# Side-chain substitutions in a minibinder against a bacterial STAS/SEC14 domain-containing protein

Target sequence: MTLPADIEFHEDIHLFIYRPSGLMDQASVSRAVSVLADHEAKLKEPFNRFSDTSAIDRVELNYQYVIQVSLYRVLTYADRPPVKSAILTTDSTIGHYFQLHAIITEDSPINVRIFRERQDAAKWLGVPLERLVENSSRATDETGNQTKKDLLLRSDETST

Starting binder, 87 residues: QKKEKKFLKRLGKFFGDEEEAKKLYKLLKKIKKAFEKFGKSVFKIIFSNDNSSDNADKFLKMMDEAFEELEEPFEEFIRLYEKKFKK

Predicted starting complex, target first:
Amino acid sequence: MTLPADIEFHEDIHLFIYRPSGLMDQASVSRAVSVLADHEAKLKEPFNRFSDTSAIDRVELNYQYVIQVSLYRVLTYADRPPVKSAILTTDSTIGHYFQLHAIITEDSPINVRIFRERQDAAKWLGVPLERLVENSSRATDETGNQTKKDLLLRSDETST
Amino acid sequence: QKKEKKFLKRLGKFFGDEEEAKKLYKLLKKIKKAFEKFGKSVFKIIFSNDNSSDNADKFLKMMDEAFEELEEPFEEFIRLYEKKFKK
């Protein structure tokens, strides 16, 4: 029910965001994949994915795990509408795991691309760049009154 | 087929060796086909009887048991892929 702190789902733009930090290991990846698969099972509309790995300090993965978990994604999403999975990485030691993931998923409805710049990922996903920036403190500025929340609340209560 | 040819070109460009790219592609197709066969059976059982919160872990454990038949092509795929990054 409650999303982990490193996962956001933005229903208005149909986007699942994953922002791991620190250590990326099998447990953390498997947890994120399970949450993603749960959303796929429960939500009727397809959604895109953005994985921001710029805050990862260390990786404890192996290629067998990456192949296995990638095949799990291919099998669980085999007959579903095409979606985009953008992965932001600036570290080549992390990047080769994501390149392997992209290779494994090549003929699936999940289109994986790796980006070095957040702006390029936003353009490919078709979303505003600010939606991909981790900016919760600015979004909750006391003088700004959490503008996103205000818009959602007004939409829910005043739309007819 | 056009999608396959494009993929092979990207893979060959990435590895700098067209023959190695073809080997990797063949291994990948073999692995994917076998995973699809085993995974469809396991997937059907898991998703018809369980909630989705731990299904990835269950799937991975069951596929580990099935890997005995895939171990050789799996390890060969990894060896070829690793060459790119060990230089």

The site is mostly helical. One target helix presents Tyr63, Gln64, Ile67, Gln68, Leu71, Tyr72, Leu75 and Thr76, with Asp38 lying beyond Tyr72. Another presents His96, Leu100, Ile103 and Ile104 and leads into a loop carrying Glu106. The binder lays its fourth helix across this surface, with support from the other three.

All structures and outcomes here are computed, and none has been checked by experiment. Each variant is compared with the working design, the best one up to that point. Substitutions always refer to the binder.

## Along the target helix from Gln64 to Leu75

Variant 1, Arg10→Lys + Phe35→His + Ala56→Leu, has stronger predicted binding and becomes the working design. In the binder's fourth helix, Ala56 touches target Tyr72 and makes a backbone hydrogen bond to it. Leucine gives up that bond but also reaches target Ser30 and Val33. Lys10, in the first helix, preserves the salt bridge to target Glu106, while His35, in the second, keeps target Leu71 and trades Gln68 for Leu75. The leucine's wider coverage is a plausible source of the gain, although the substitutions are not tested separately.

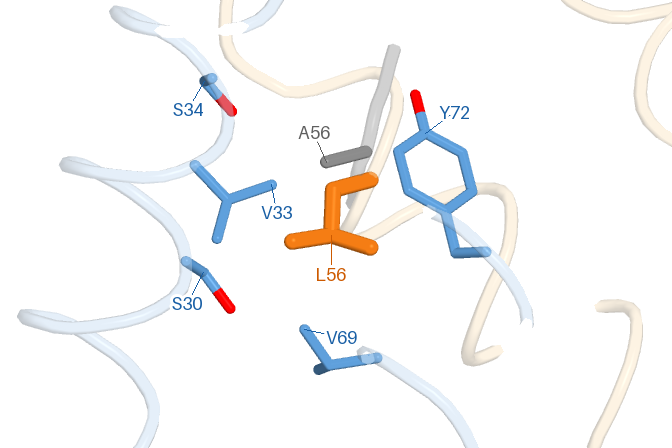
Ala56→Leu beside target Ser30, Val33 and Tyr72, with the old side chain in gray, the new one in orange and target residues in blue. In every panel, a dashed line is a polar contact in that particular model; the text follows the consensus of the predictions, so the two can differ.

With Phe74→Val alone (variant 2), predicted binding is stronger, and the valine is kept. The phenylalanine, in the fourth helix, rests against target Ile67 and Gln68, whereas valine only grazes Ile67. Binder Asp64 also loses a hydrogen bond to target Gln64. The contacts do not explain the gain, though the ring may have been crowding its neighbours.

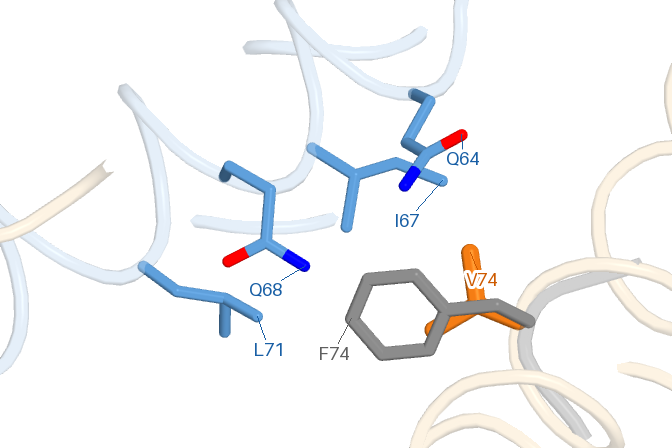
Phe74→Val near target Gln64, Ile67, Gln68 and Leu71.

Variant 3 combines Phe14→Ala + Leu56→Phe + Ile78→Asn. Predicted binding is much weaker, and the working design stands. Phe56 meets the same target residues as leucine, but Ala14 no longer reaches target Gln99, and Asn78 retains Tyr63 while losing Gln64 and Ile67. The binder shifts, and its Lys32 loses hydrogen bonds to the target backbone at Ile104 and Glu106. Removing hydrophobic surface at 14 and 78 could be responsible, as could the added bulk at 56.

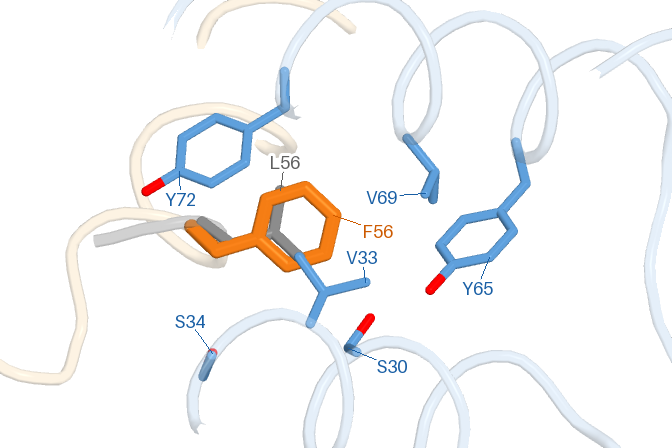
Leu56→Phe among target Ser30, Val33, Val69 and Tyr72.

## The target backbone at Ile104 and the Asp38 edge

For Lys32→Tyr + Asn55→Lys + Phe85→Ile (variant 4), predicted binding is much weaker, so the set is dropped. From the second helix, Lys32 hydrogen-bonds to the backbone of target Ile104 and Glu106. Tyrosine adds contact with target Leu71 and keeps the Ile104 bond, but loses the one to Glu106. Position 55 skims target Tyr72 and position 85 touches target His96 both before and after, which puts suspicion on position 32.

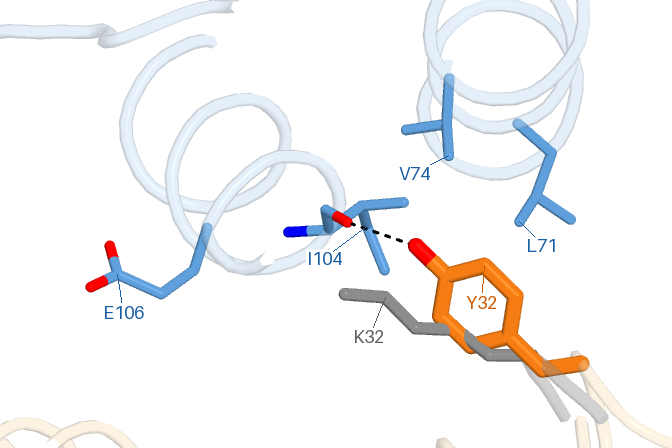
Lys32→Tyr beside target Leu71, Ile104 and Glu106.

Variant 5, Ser52→Gly + Asn55→Lys + Glu65→Lys, gives stronger predicted binding and is carried forward. Ser52 has no persistent target contact in the working design, whereas the backbone of Gly52 hydrogen-bonds to target Ser34 and Asp38. Lacking a side chain, glycine may let this end of the fourth helix approach more closely. Lys55 still only brushes target Tyr72, and position 65 makes no lasting contact with either side chain. Both lysines make the binder more positive, which might suit the acidic target Asp38.

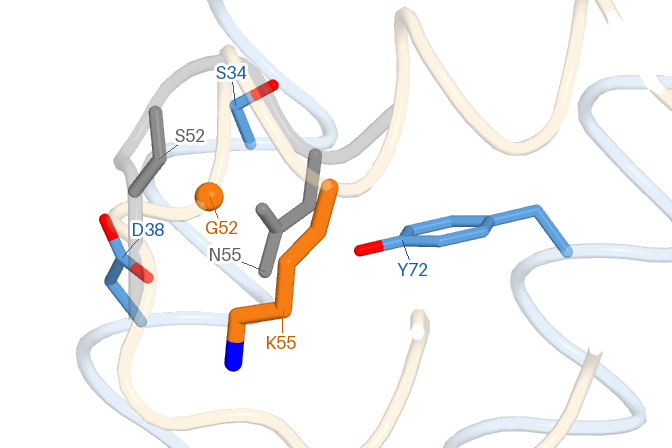
Ser52→Gly + Asn55→Lys near target Ser34, Asp38 and Tyr72, with the old binder superposed on the new pose.

Variant 6 makes Lys32→Tyr by itself. Predicted binding falls to a much weaker level, and lysine stays. The tyrosine touches target Leu71, as the lysine now does, but forms neither backbone hydrogen bond. Ile104 ends a target helix, where carbonyl groups typically lack partners, and a flexible, positively charged side chain is probably better able to satisfy them than a rigid phenol. This substitution could therefore account for variant 4 as well.

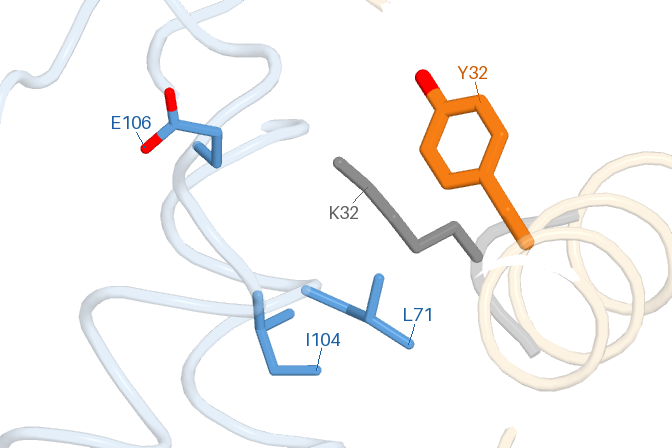
Lys32→Tyr on its own, with target Leu71, Ile104 and Glu106.

## Around target His96, Ile103 and the adjoining loop

Predicted binding is stronger for variant 7, Leu24→Phe + Pro73→Val + Phe85→Ile, which becomes the working design. In the second helix, the larger Phe24 reaches target Ile103, where leucine had no stable contact. Near the binder's C terminus, Ile85 meets target His96 in place of Gln99. Position 73 makes no persistent contact either way, but removing a proline from the fourth helix may regularize it. Binder Phe7 and Phe77 also gain contact with target Ile103 and Ile104, respectively, so the benefit may be shared across this hydrophobic patch.

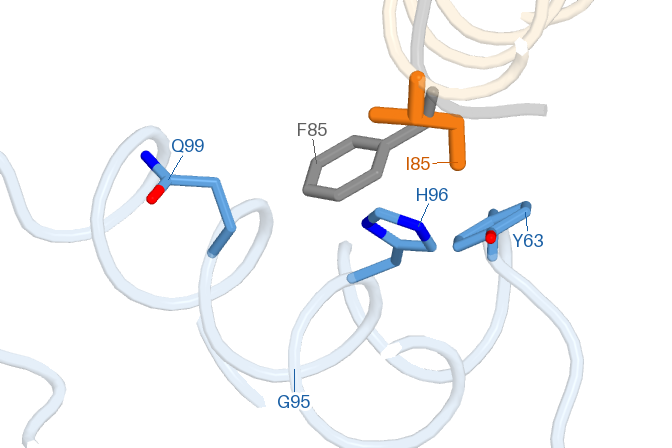
Phe85→Ile near target Tyr63, His96 and Gln99.

Leu28→Phe + Asp64→Asn + Phe77→His (variant 8) makes predicted binding much weaker and is discarded. The complex cannot be modelled reliably, so only the old contacts can guide interpretation. Binder Phe77 lies against target Ile67, Leu100 and Ile104, a nonpolar setting likely to disfavor histidine. Leu28 lightly touches target Ile103 and Ile104, where a ring might not fit, and Asp64 hydrogen-bonds to target Gln68. Any of the three changes could contribute.

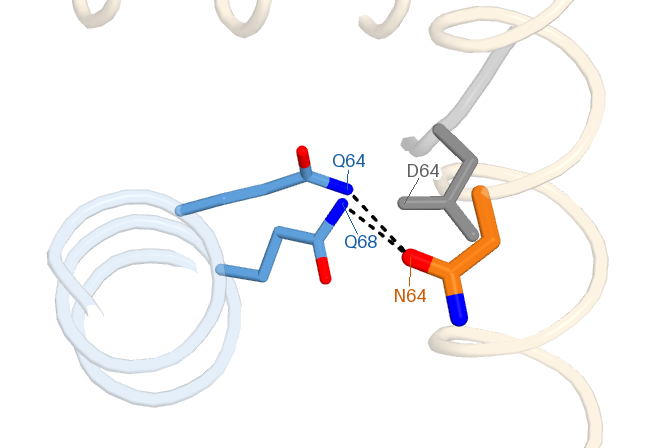
Asp64→Asn with target Gln64 and Gln68.

Variant 9, Phe7→Arg, leaves predicted binding about the same and is not adopted. The phenylalanine, in the first helix, contacts target Ile103 and Glu106. Arginine keeps Glu106, gives up Ile103 and forms a salt bridge with target Asp107, while binder Phe14 picks up Ile103. The new ion pair and the rearranged hydrophobic contact appear to balance out.

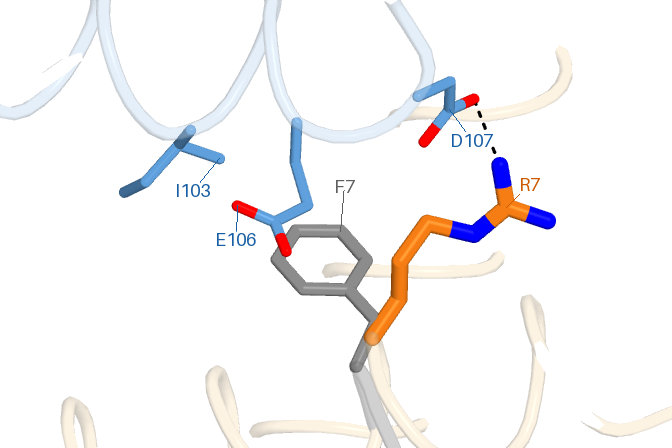
Phe7→Arg beside target Ile103, Glu106 and Asp107.

## Contacts along the binder's fourth helix

In variant 10, Gly52→Leu + Lys55→Gln + Tyr81→Leu, predicted binding is much weaker, and the working design is unchanged. No dependable binding mode emerges. Binder Tyr81 normally sits among target Tyr63, His96, Gln99, Leu100 and Ile103 and hydrogen-bonds to the backbone of His96 and Leu100, which a leucine side chain cannot do. At the helix's other end, glutamine removes the charge behind a salt bridge that Lys55 now makes with target Asp38, and Leu52 may obstruct the close backbone approach. Both ends are disturbed together, so the loss cannot be apportioned.

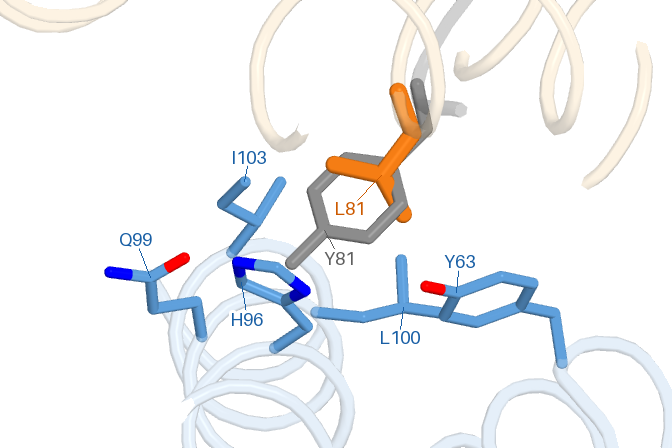
Tyr81→Leu with target Tyr63, His96, Gln99, Leu100 and Ile103.

Variant 11 introduces Phe43→Ile + Leu56→Val + Phe67→Leu, and its weaker predicted binding rules it out. Position 43, in the third helix, loses target Leu75. Val56 keeps target Ser30 and Tyr72 and gains Ser34, but misses Val33 and Val69. Leu67 retains only target Gln68, where the ring also covered Gln64, Ile67 and Leu71. Each replacement is hydrophobic but smaller, which suggests that reach matters as well as polarity.

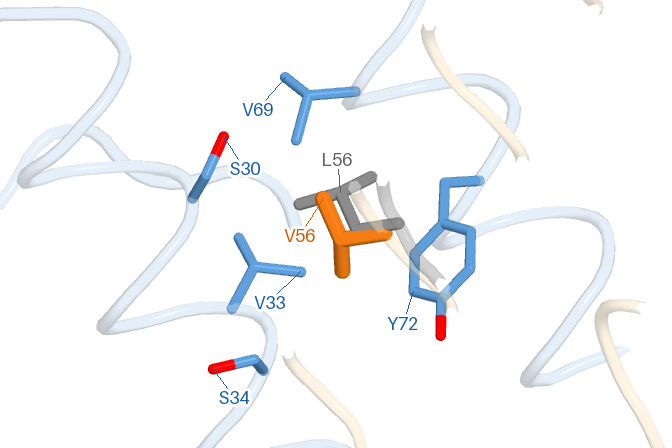
Leu56→Val among target Ser30, Val33, Ser34, Val69 and Tyr72.

His35→Met + Lys55→Asn + Met63→Thr (variant 12) yields weaker predicted binding and is set aside. Position 35 moves from target Leu75 to Leu71, and Thr63 hydrogen-bonds to target Gln68 where methionine simply lay against it. The neutral Asn55 forfeits the salt bridge to target Asp38. Elsewhere, binder Lys32 loses its bond to the target Glu106 backbone, and binder Ile46 leaves target Leu75 and Thr76. The new hydrogen bond apparently does not offset these losses.

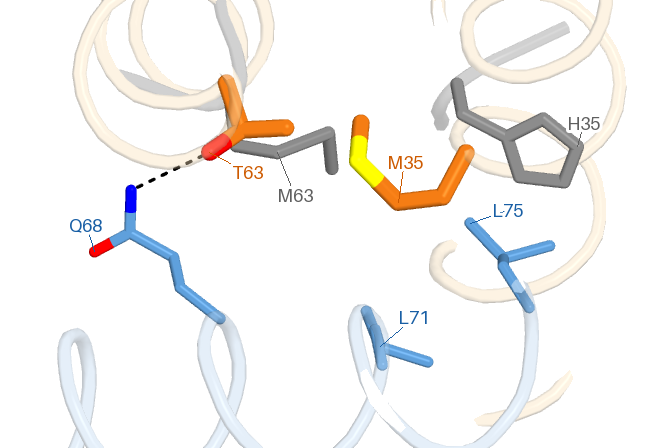
Met63→Thr + His35→Met near target Gln68, Leu71 and Leu75.

With Ile85→Leu (variant 13), predicted binding is essentially unchanged, and isoleucine remains. Both isomers touch target His96, so this peripheral position seems indifferent to where the side chain branches.

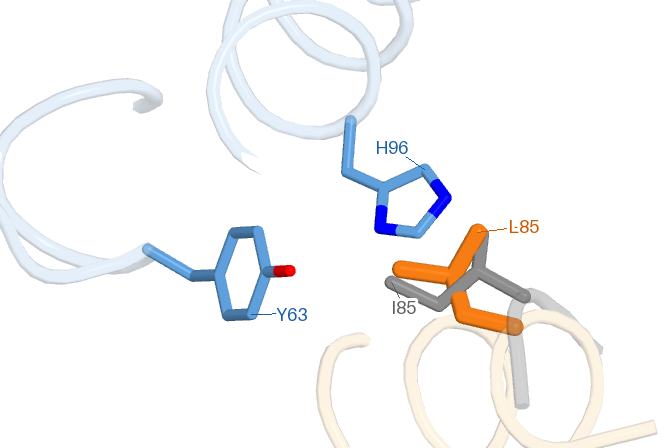
Ile85→Leu beside target Tyr63 and His96.

## Target Leu71 and the loop at Glu106 and Asp107

Variant 14, Lys32→Val + Phe59→Gly + Leu60→Ser, shows much weaker predicted binding and is not retained. Val32 hardly reaches target Leu71, and its side chain cannot hydrogen-bond to the backbone at Ile104 or Glu106. Gly59 gives up the ring's contacts with target Leu71, Tyr72 and Leu75, and Ser60 loses target Tyr65 and Gln68. The binder also shifts position. Losing both a polar anchor and central hydrophobic surface probably explains the drop, and a mid-helix glycine may add to it.

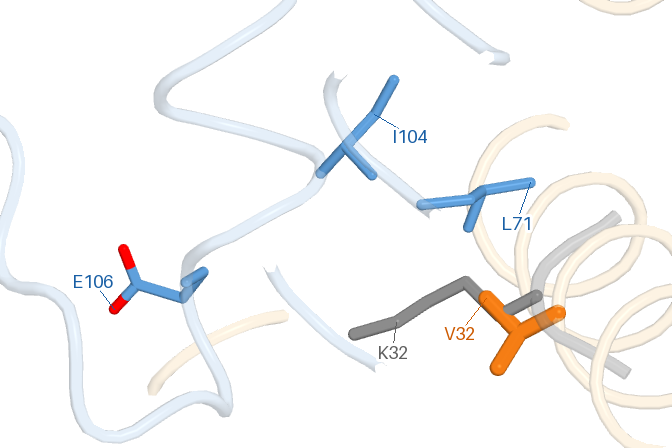
Lys32→Val with target Leu71, Ile104 and Glu106.

Lys3→Arg (variant 15) produces no appreciable change in predicted binding, so lysine is kept. Near the binder's N terminus, the lysine only skims target Asp107, whereas arginine lies against it and forms a salt bridge. As in variant 9, that ion pair brings no net gain, perhaps because water competes for charges at the rim of the interface.

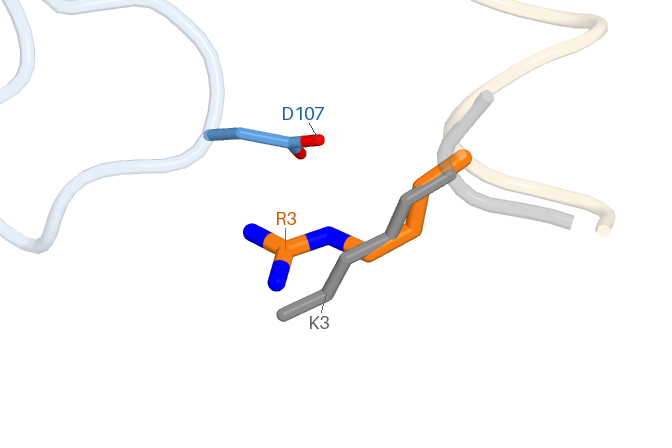
Lys3→Arg next to target Asp107.

## The resulting design and what the predictions favor

The best design overall is variant 7, which also carries the substitutions of variants 1, 2 and 5. Its predicted binding is much stronger than that of the starting binder, and its interface is modelled with confidence.

Final binder: QKKEKKFLKKLGKFFGDEEEAKKFYKLLKKIKKAHEKFGKSVFKIIFSNDNGSDKLDKFLKMMDKAFEELEEVVEEFIRLYEKKIKK

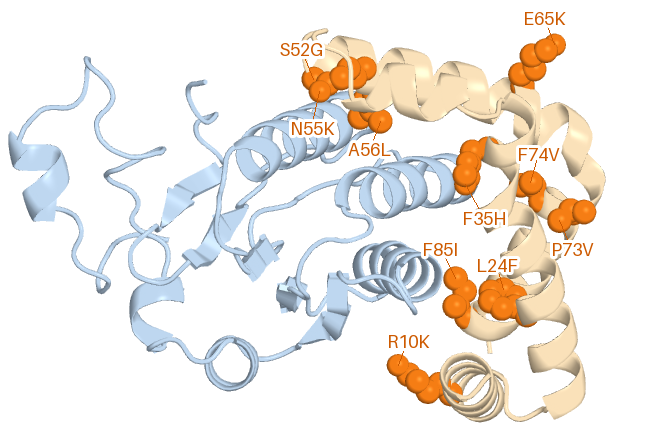
The whole final complex, with the target in pale blue, the binder in pale orange and side chains that differ from the start as orange spheres.

The predictions favor a hydrophobic face along the binder's fourth helix, with Leu56, Phe59, Leu60, Phe67, Phe77 and Ile78 covering the target from Val33 and Tyr72 to Tyr63 and Ile104. Binder Phe24, Phe43 and Ile46 extend that face toward target Ile103 and Leu75. Most of this evidence comes from combined substitutions, so it supports the group more firmly than any member. Larger is not always better, since valine is preferred to phenylalanine at binder position 74.

Among polar contacts, the best supported is binder Lys32 bonding to the target backbone at Ile104 and Glu106. The predictions also favor, less directly, Tyr81 against the target's His96 helix, and Gly52 with a positive Lys55 near target Asp38. Binder position 85 accepts isoleucine or leucine, and salt bridges to target Asp107 offer no clear predicted advantage. The changes to avoid are replacing Lys32 with an aromatic or short nonpolar residue, and shrinking the central hydrophobic side chains or making them polar.